# Substitutions in a nanobody against a DMP19 family protein

The target is a DMP19 family protein from Luteimonas, possibly a single domain of it.

Target sequence: MDRQSSDFDFVESLYLRGLAGRADKDLSSLPAPVRAVVTAWWAKGVIDNGGFSYLYGFPVEIDDIESAFREVGADSAANACVNYKLIVSSGRLLGSTSTGVSFKNDDLKGARLEILEECDQTIWGDENFDSLVADYIRSHWDDFSAFG

Starting nanobody, numbered sequentially along the chain: EVQLVESGGGLVQAGDSLRLSCTASGRPFGGRMKAWFRQAPGKEREFVSVIDPVPDRTDYADSVRGRFSISADSAKNTVYLQMNSLKPEDTAVYYCAVIKKGSGIIGITPDNVEHWGQGTQVTVSS

Predicted complex (target, then binder):
């Protein structure tokens, strides 16, 4: 069993035992390392399934997702969040995913759409993500042992 | 490599219920979207239902909405299809599928499928 497959199983098993279904709820009762993992693992799953635009209907802020990715050492994923925020902020002209994207200029709209797609691809192609989270959990095991 | 194994098919009468199961072997597929498709004799595979366990959403083909229910047990790497009020036109081979990243939950077609199961036969007699 390769390291990524074993690390996925480790994190997913721990997550499902007591952490699943909490990412879009109040996490304040959990230790900070646990909150970071819950948020990061949930966000990776959501973005994997529908891209960054899939997030818009949830009460989980992109700033919290970025911070969680940084905390677990997933810097590429965190950088994708930064780029996504910049595009969405300038895209007060873009609207929500349910209302579509509103474009002011053809060339600028194309480049922004390419950047949004690159953000998704960064998350989808992050081959180290599972190992980063697993290593983070192991280095903070005292906070996670109640769920193991 | 992900391998999907369906079970629970069989021969039943119209109005009966069946529950299909699909279990991954090899690698976990937790967190990924899973779907059921079906293929009746002489027809193409058609979408039946999809579940996204993150963020826990489902969708259904209009022909099965209200009669079929999809669910998942991520701890067991298993997805289920509860089929109630079965009709002869539900007769088909039912396939479990893992959906490609980035597909979202709307408008799922066979082109969105990353991995197919082997299929299980459901036959509904009149």

All structures, and all verdicts on whether a substitution strengthens, weakens or maintains binding, come from computation rather than measurement.

## Gly30→Tyr + Met33→Ala

In the nanobody's CDR1 loop, Gly30 grazes target Phe8 and Glu12, while Met33 rests against target Asn49. The mutant scores below the starting design, which remains the template, the best design so far. Tyr30 lies against Phe8 and Glu12, but Ala33 hardly reaches Asn49, a loss that may outweigh the new packing.

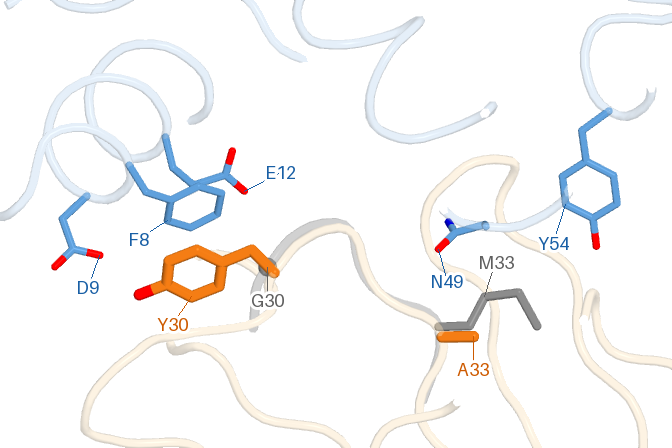
Gly30→Tyr + Met33→Ala near target Phe8, Glu12 and Asn49, with old side chains gray, new ones orange and target residues blue. Each close-up shows one of several predicted models, with close polar atoms joined by dashes; the description keeps to bonds found in a majority of the models.

## Arg57→Val + Lys101→His

Arg57 in CDR2 leans on target Phe58. Lys101 in CDR3 lies against target Asp48 and Trp124 and hydrogen-bonds to the Trp124 backbone, close to the like-charged target Lys44. The pair is expected to hurt binding. Val57 leaves Phe58 and only brushes target Tyr54, while His101 keeps the packing but bonds to the Asp48 backbone instead. Both sites may favor a long, positive side chain.

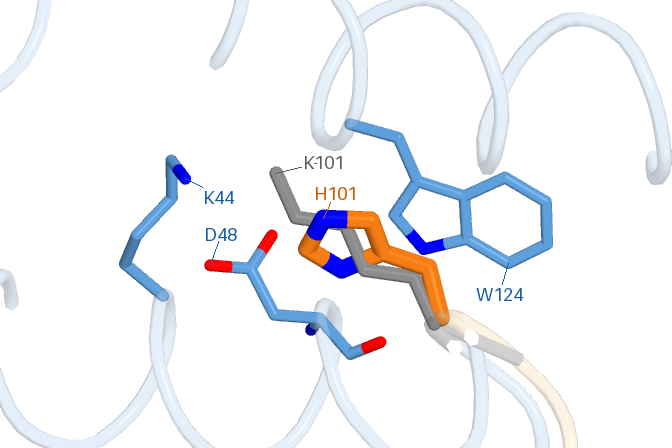
Lys101→His beside target Lys44, Asp48 and Trp124.

## Gly102→Tyr + Ser103→Leu

In CDR3, Gly102 forms backbone-to-backbone hydrogen bonds with target Asp48 and Asn49, and Ser103 does so with Asn49. By the model, this mutant is far less likely to bind. It cannot be placed reliably on the target, so its contacts are unknown. A loop pressed this close probably has little room for bulky side chains.

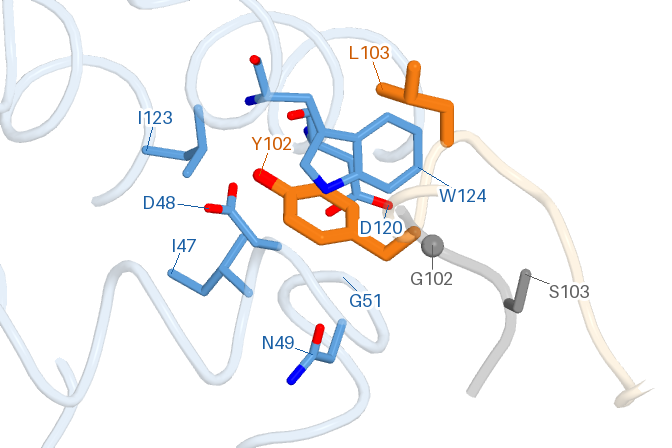
Gly102→Tyr + Ser103→Leu overlaid on the template's pose, near target Asp48 and Asn49.

## Pro28→Leu + Gly30→Phe

Pro28 in CDR1 sits against target Phe8 and Asp9, and Gly30 skims Phe8 and Glu12. The result is a poorer predicted binder. Phe30 settles against Phe8 and Glu12, and nanobody Arg27 now meets target Ser5, but Leu28 finds no lasting contact. Replacing both a proline and a glycine may distort the loop.

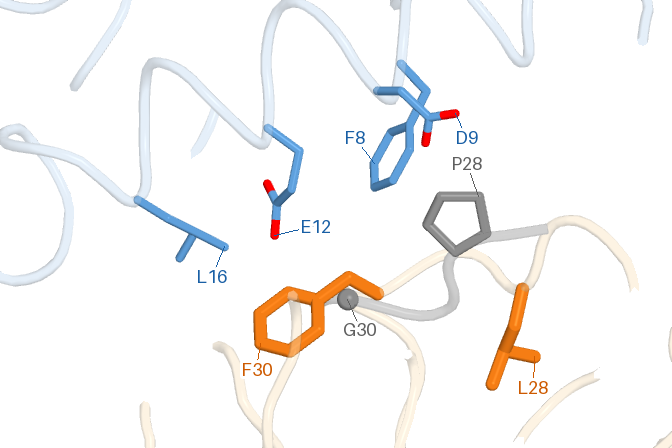
Pro28→Leu + Gly30→Phe near target Phe8, Asp9 and Glu12.

## Met33→Asn + Asp52→Ser

Met33 touches target Asn49 without bonding to it, while Asp52 in CDR2 touches and hydrogen-bonds to target Asn49 and Tyr54. This mutant scores above the template and replaces it.

Asn33 hydrogen-bonds to Asn49 through both backbone and side chain, and Ser52 keeps only the bond to Tyr54. Elsewhere, nanobody Arg27 gains a salt bridge to target Asp130, and Pro28 leaves target Phe8. Amides can both donate and accept hydrogen bonds, so pairing Asn33 with Asn49 is a plausible source of the gain, though it is not tested alone.

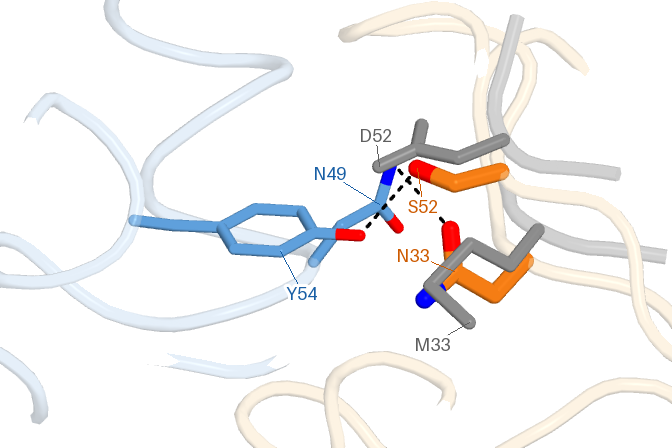
Met33→Asn + Asp52→Ser beside target Asn49 and Tyr54.

## Pro28→Ser + Pro55→Val

Pro28 now has no stable contact, while Pro55 in CDR2 nestles against target Val46, Tyr54 and Phe58. The model finds the mutant more likely to bind, and it becomes the template.

Val55 stays against Tyr54 and Phe58, and Ser28 lightly touches target Phe8 and Asp9. The Arg27 salt bridge disappears, as does a backbone hydrogen bond from nanobody Val54 to target Asn49. The contacts do not explain the gain; removing prolines may let the loops relax.

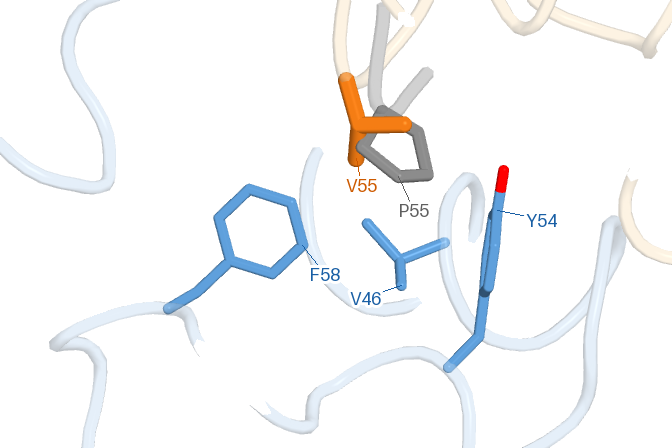
Pro55→Val beside target Val46, Tyr54 and Phe58.

## Arg57→Ser + Gly102→Asn

Arg57 lies against target Phe58, and the Gly102 backbone pairs with target Asp48 and Asn49. Predicted binding is much poorer, and the model finds no dependable pose. Both mutants that replace Gly102 end this way, suggesting that the site needs glycine's small size or backbone freedom, although each also carries another substitution.

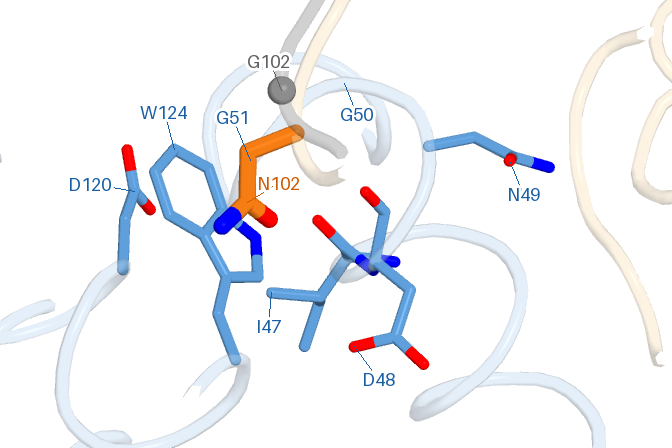
Gly102→Asn overlaid on the template's pose, near target Asp48 and Asn49.

## Arg32→Lys + Lys101→Arg

Arg32 in CDR1 only grazes target Asn49. In this template, Lys101 adds a salt bridge with target Asp48 to its earlier contacts. The mutant scores far below the template.

Lys32 remains marginal, and Arg101 keeps the packing and the Trp124 bond but loses the salt bridge. Nanobody Asn33 also loses its backbone bond to Asn49, and Val54 leaves target Trp42. Charge is conserved, so side-chain shape may be the problem.

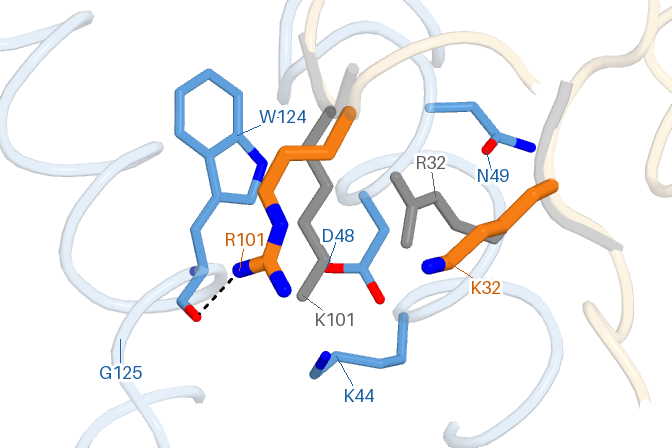
Arg32→Lys + Lys101→Arg near target Asp48, Asn49 and Trp124.

## Val55→Gln + Lys101→Arg

Val55 contacts target Tyr54 and Phe58, while Lys101 links target Asp48 and Trp124. Together the substitutions are expected to hurt. Gln55 keeps its aromatic neighbors, reaches target Val46 and hydrogen-bonds to target Asn49, but nanobody Val54 leaves target Trp42. Arg101 holds the salt bridge this time and loses the Trp124 bond, so its broad tip may struggle to satisfy both.

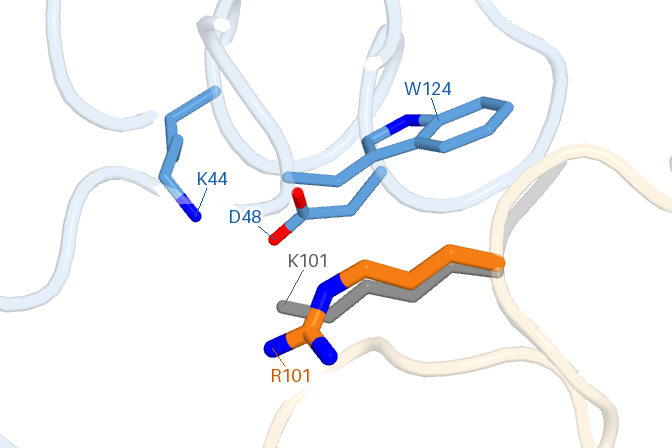
Lys101→Arg beside target Lys44, Asp48 and Trp124.

## Val54→Ile + Arg57→Gly

In CDR2, Val54 fits against target Trp42 and Gly45, and Arg57 against target Phe58. The mutant is much less likely to bind, by the model. Ile54 preserves valine's contacts, whereas Gly57 makes no lasting ones. Uncovering the Phe58 ring is the likelier cause, though crowding by isoleucine cannot be excluded.

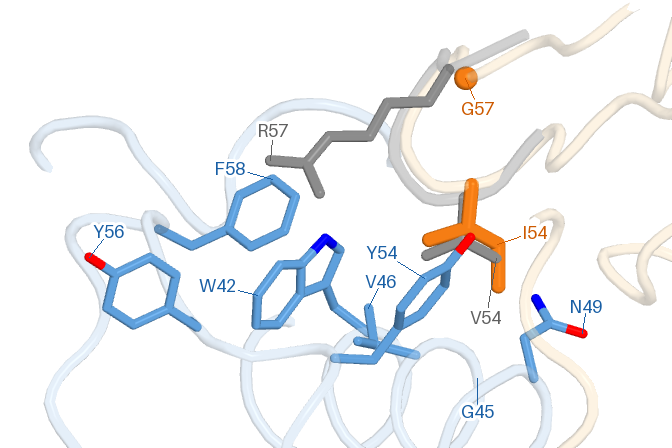
Val54→Ile + Arg57→Gly near target Trp42, Gly45 and Phe58.

## Gly30→Lys + Ser52→Asn

Gly30 skims target Phe8 and Glu12, and Ser52 hydrogen-bonds to target Tyr54. This is a far poorer predicted binder. Lys30 meets Phe8 and forms a salt bridge with target Asp9. Asn52 bonds to target Asn49 in place of Tyr54, while nanobody Val54 and Val55 lose target Trp42 and Tyr54, respectively. A salt bridge at the edge apparently cannot offset a looser hold on Tyr54.

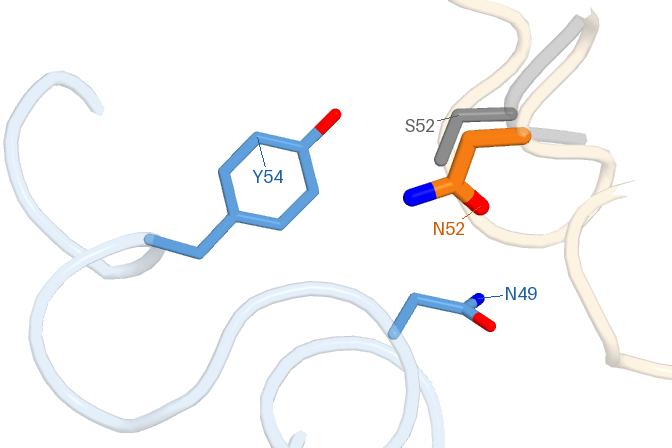
Ser52→Asn beside target Asn49 and Tyr54.

## Phe29→Tyr + Asp111→Asn

Phe29 in CDR1 just brushes target Phe8, and Asp111 in CDR3 has no regular partner on the target. The mutant scores about level with the template, which is kept. Tyr29 and Asn111 are equally uninvolved, as might be expected of conservative substitutions outside the core interface.

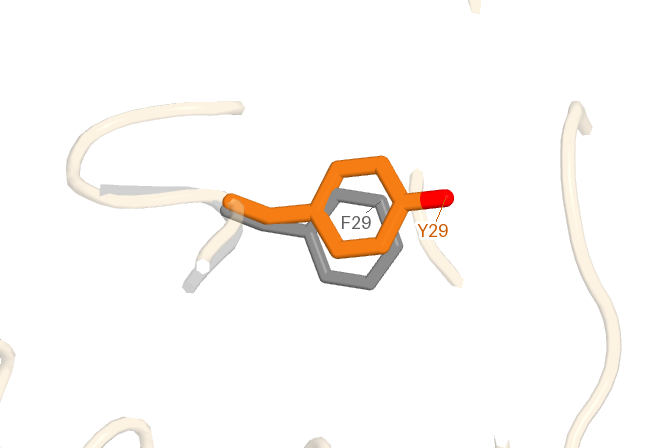
Phe29→Tyr, with no target residue near enough to be drawn.

## Ser28→Val + Lys101→Leu

Ser28 lightly touches target Phe8 and Asp9, while Lys101 bonds to target Asp48 and Trp124. The pair is expected to hurt badly. Val28 only grazes Phe8. Leu101 retains the packing and removes the like charge near target Lys44, but can form neither the salt bridge nor the hydrogen bond. Those bonds seem to be worth more than the repulsion costs.

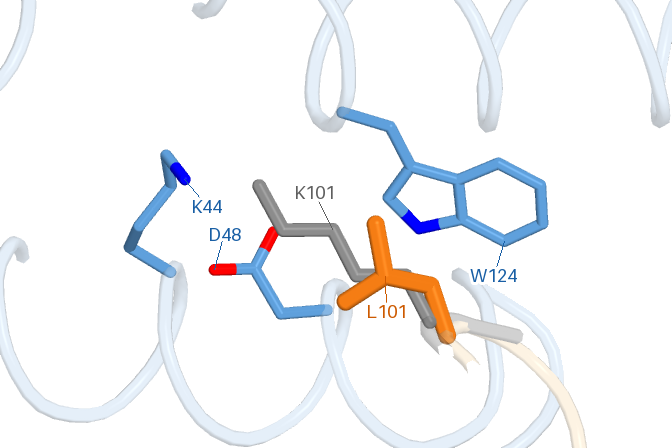
Lys101→Leu beside target Lys44, Asp48 and Trp124.

## Lys101→Arg + Ser103→Asp

Lys101 engages target Asp48 and Trp124, and Ser103 pairs its backbone with target Asn49. The model puts this mutant far below the template. Arg101 keeps the salt bridge without the Trp124 bond, and Asp103 keeps the backbone pairing. Placing an acid near Asp48 may add to the cost, but the contacts show no such conflict.

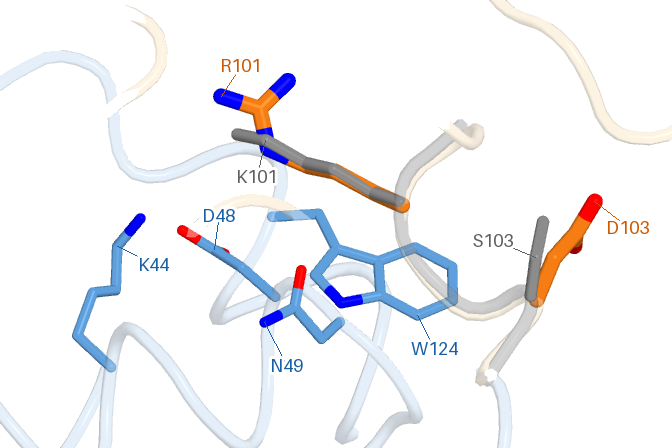
Lys101→Arg + Ser103→Asp near target Asp48, Asn49 and Trp124.

## Asn33→Met + Ile105→Phe

Asn33 hydrogen-bonds to target Asn49, while Ile105 in CDR3 hardly reaches target Tyr54. The mutant is less likely to bind, by the model.

Met33 touches Asn49 without bonding, and Phe105 stays marginal. In the nanobody's CDR2, Ser52 switches from Tyr54 to Asn49, Val54 moves from target Trp42 to Val46, and Arg57 leaves target Phe58. Asn33 may therefore help to position the neighboring loop.

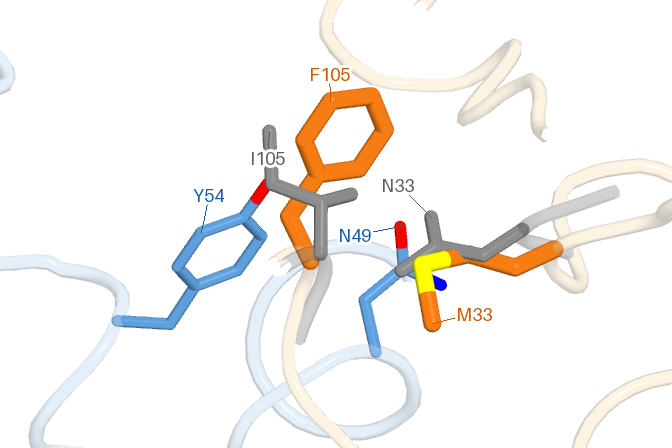
Asn33→Met + Ile105→Phe near target Asn49 and Tyr54.

## Phe29→Gly + Lys101→Arg

Phe29 grazes target Phe8, and Lys101 holds target Asp48 and Trp124. A much poorer predicted binder results. Gly29 loses touch with the target, and Arg101 again keeps the salt bridge but not the Trp124 bond. Removing the Phe29 ring might also unsettle CDR1 from within.

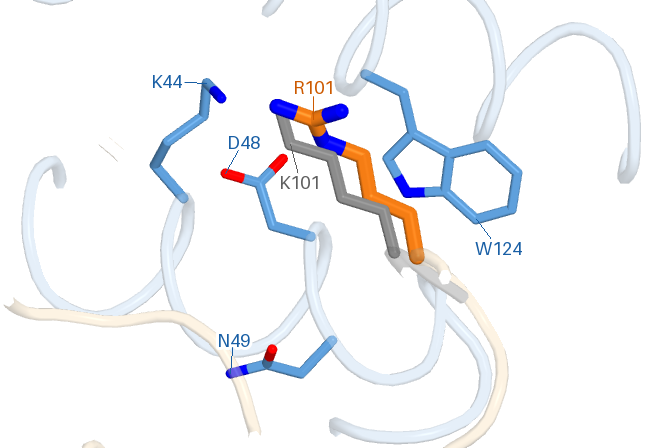
Lys101→Arg near target Lys44, Asp48 and Trp124.

## Gly30→Ser + Asn33→Met

Gly30 lies at the fringe of target Phe8 and Glu12, and Asn33 bonds to target Asn49. The substitutions are expected to hurt greatly.

Ser30 touches and hydrogen-bonds to Glu12, but Met33 again gives up the bonds to Asn49. Nanobody Ser52 once more trades target Tyr54 for Asn49, and Val54 leaves target Trp42. The repeated pattern points to position 33, although losing Gly30 may contribute.

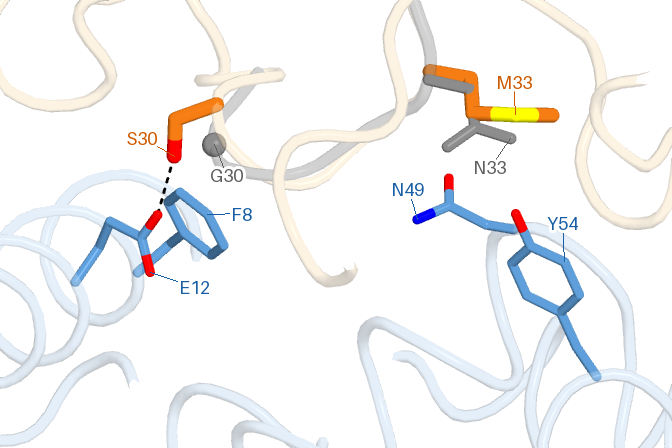
Gly30→Ser + Asn33→Met near target Phe8, Glu12, Asn49 and Tyr54.

## Ser52→Asp + Arg57→Lys

Ser52 hydrogen-bonds to target Tyr54, and Arg57 rests against target Phe58. This mutant is a better predicted binder and becomes the template.

The restored Asp52 bonds to both target Asn49 and Tyr54, now with Asn33 alongside, and Lys57 still reaches Phe58. Nanobody Val54 loses target Trp42 and Val55 loses Tyr54, so those contacts appear dispensable. The fuller hydrogen-bond network may explain the gain, though lysine could share the credit.

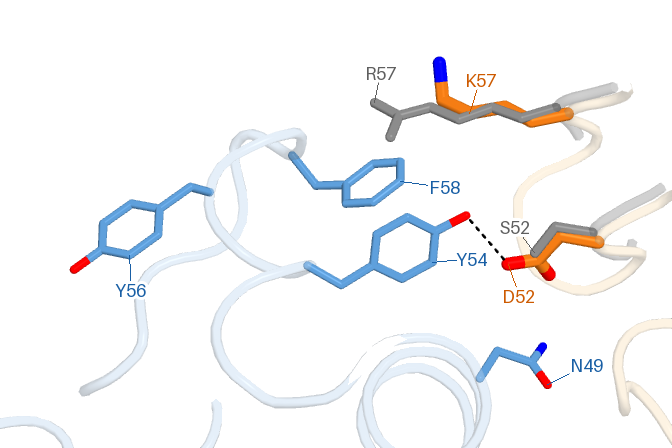
Ser52→Asp + Arg57→Lys near target Asn49, Tyr54 and Phe58.

## The best design

That last mutant is the best overall, with a confidently modelled interface and far better predicted binding than the start. It carries Pro28→Ser + Met33→Asn + Pro55→Val + Arg57→Lys, with position 52 back at aspartate.

Final sequence: EVQLVESGGGLVQAGDSLRLSCTASGRSFGGRNKAWFRQAPGKEREFVSVIDPVVDKTDYADSVRGRFSISADSAKNTVYLQMNSLKPEDTAVYYCAVIKKGSGIIGITPDNVEHWGQGTQVTVSS

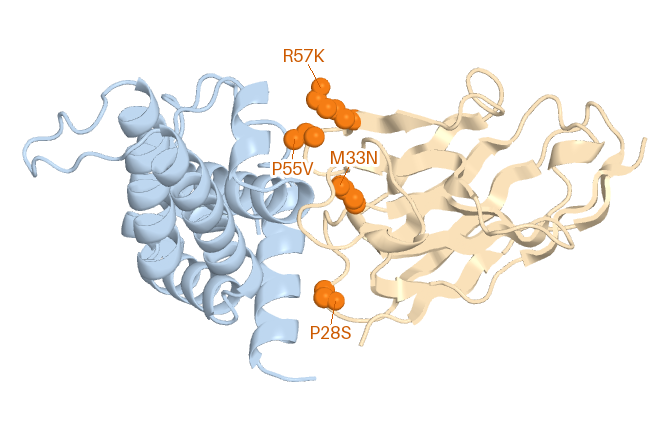
The final complex, with the target pale blue, the nanobody pale orange and side chains that differ from the start as orange spheres.

## What this target wants

The predictions favor a polar network centered on target Asn49. The nanobody supplies an amide at Asn33, a carboxylate at Asp52 that also reaches target Tyr54, and backbone hydrogen bonds from Gly31, Gly102, Ser103 and Gly104. Beside this network, Lys101 is the preferred link between target Asp48 and Trp124, despite nearby Lys44. In CDR2, compact valines at 54 and 55 meet target Gly45 and Phe58, and a long, positive residue at 57 also covers Phe58. Framework Ser74 rests against target Leu16.

Because substitutions come in pairs, these preferences are inferences. The predictions argue against replacing Lys101, even with arginine, against any side chain at 102, and against bulk or acid at 103. They also disfavor shortening 57 or making 33 nonpolar. Every mutant that replaces Gly30 gains contacts yet scores lower, so the model favors preserving the hydrogen bonds around target Asp48, Asn49 and Tyr54 over adding contacts at the rim.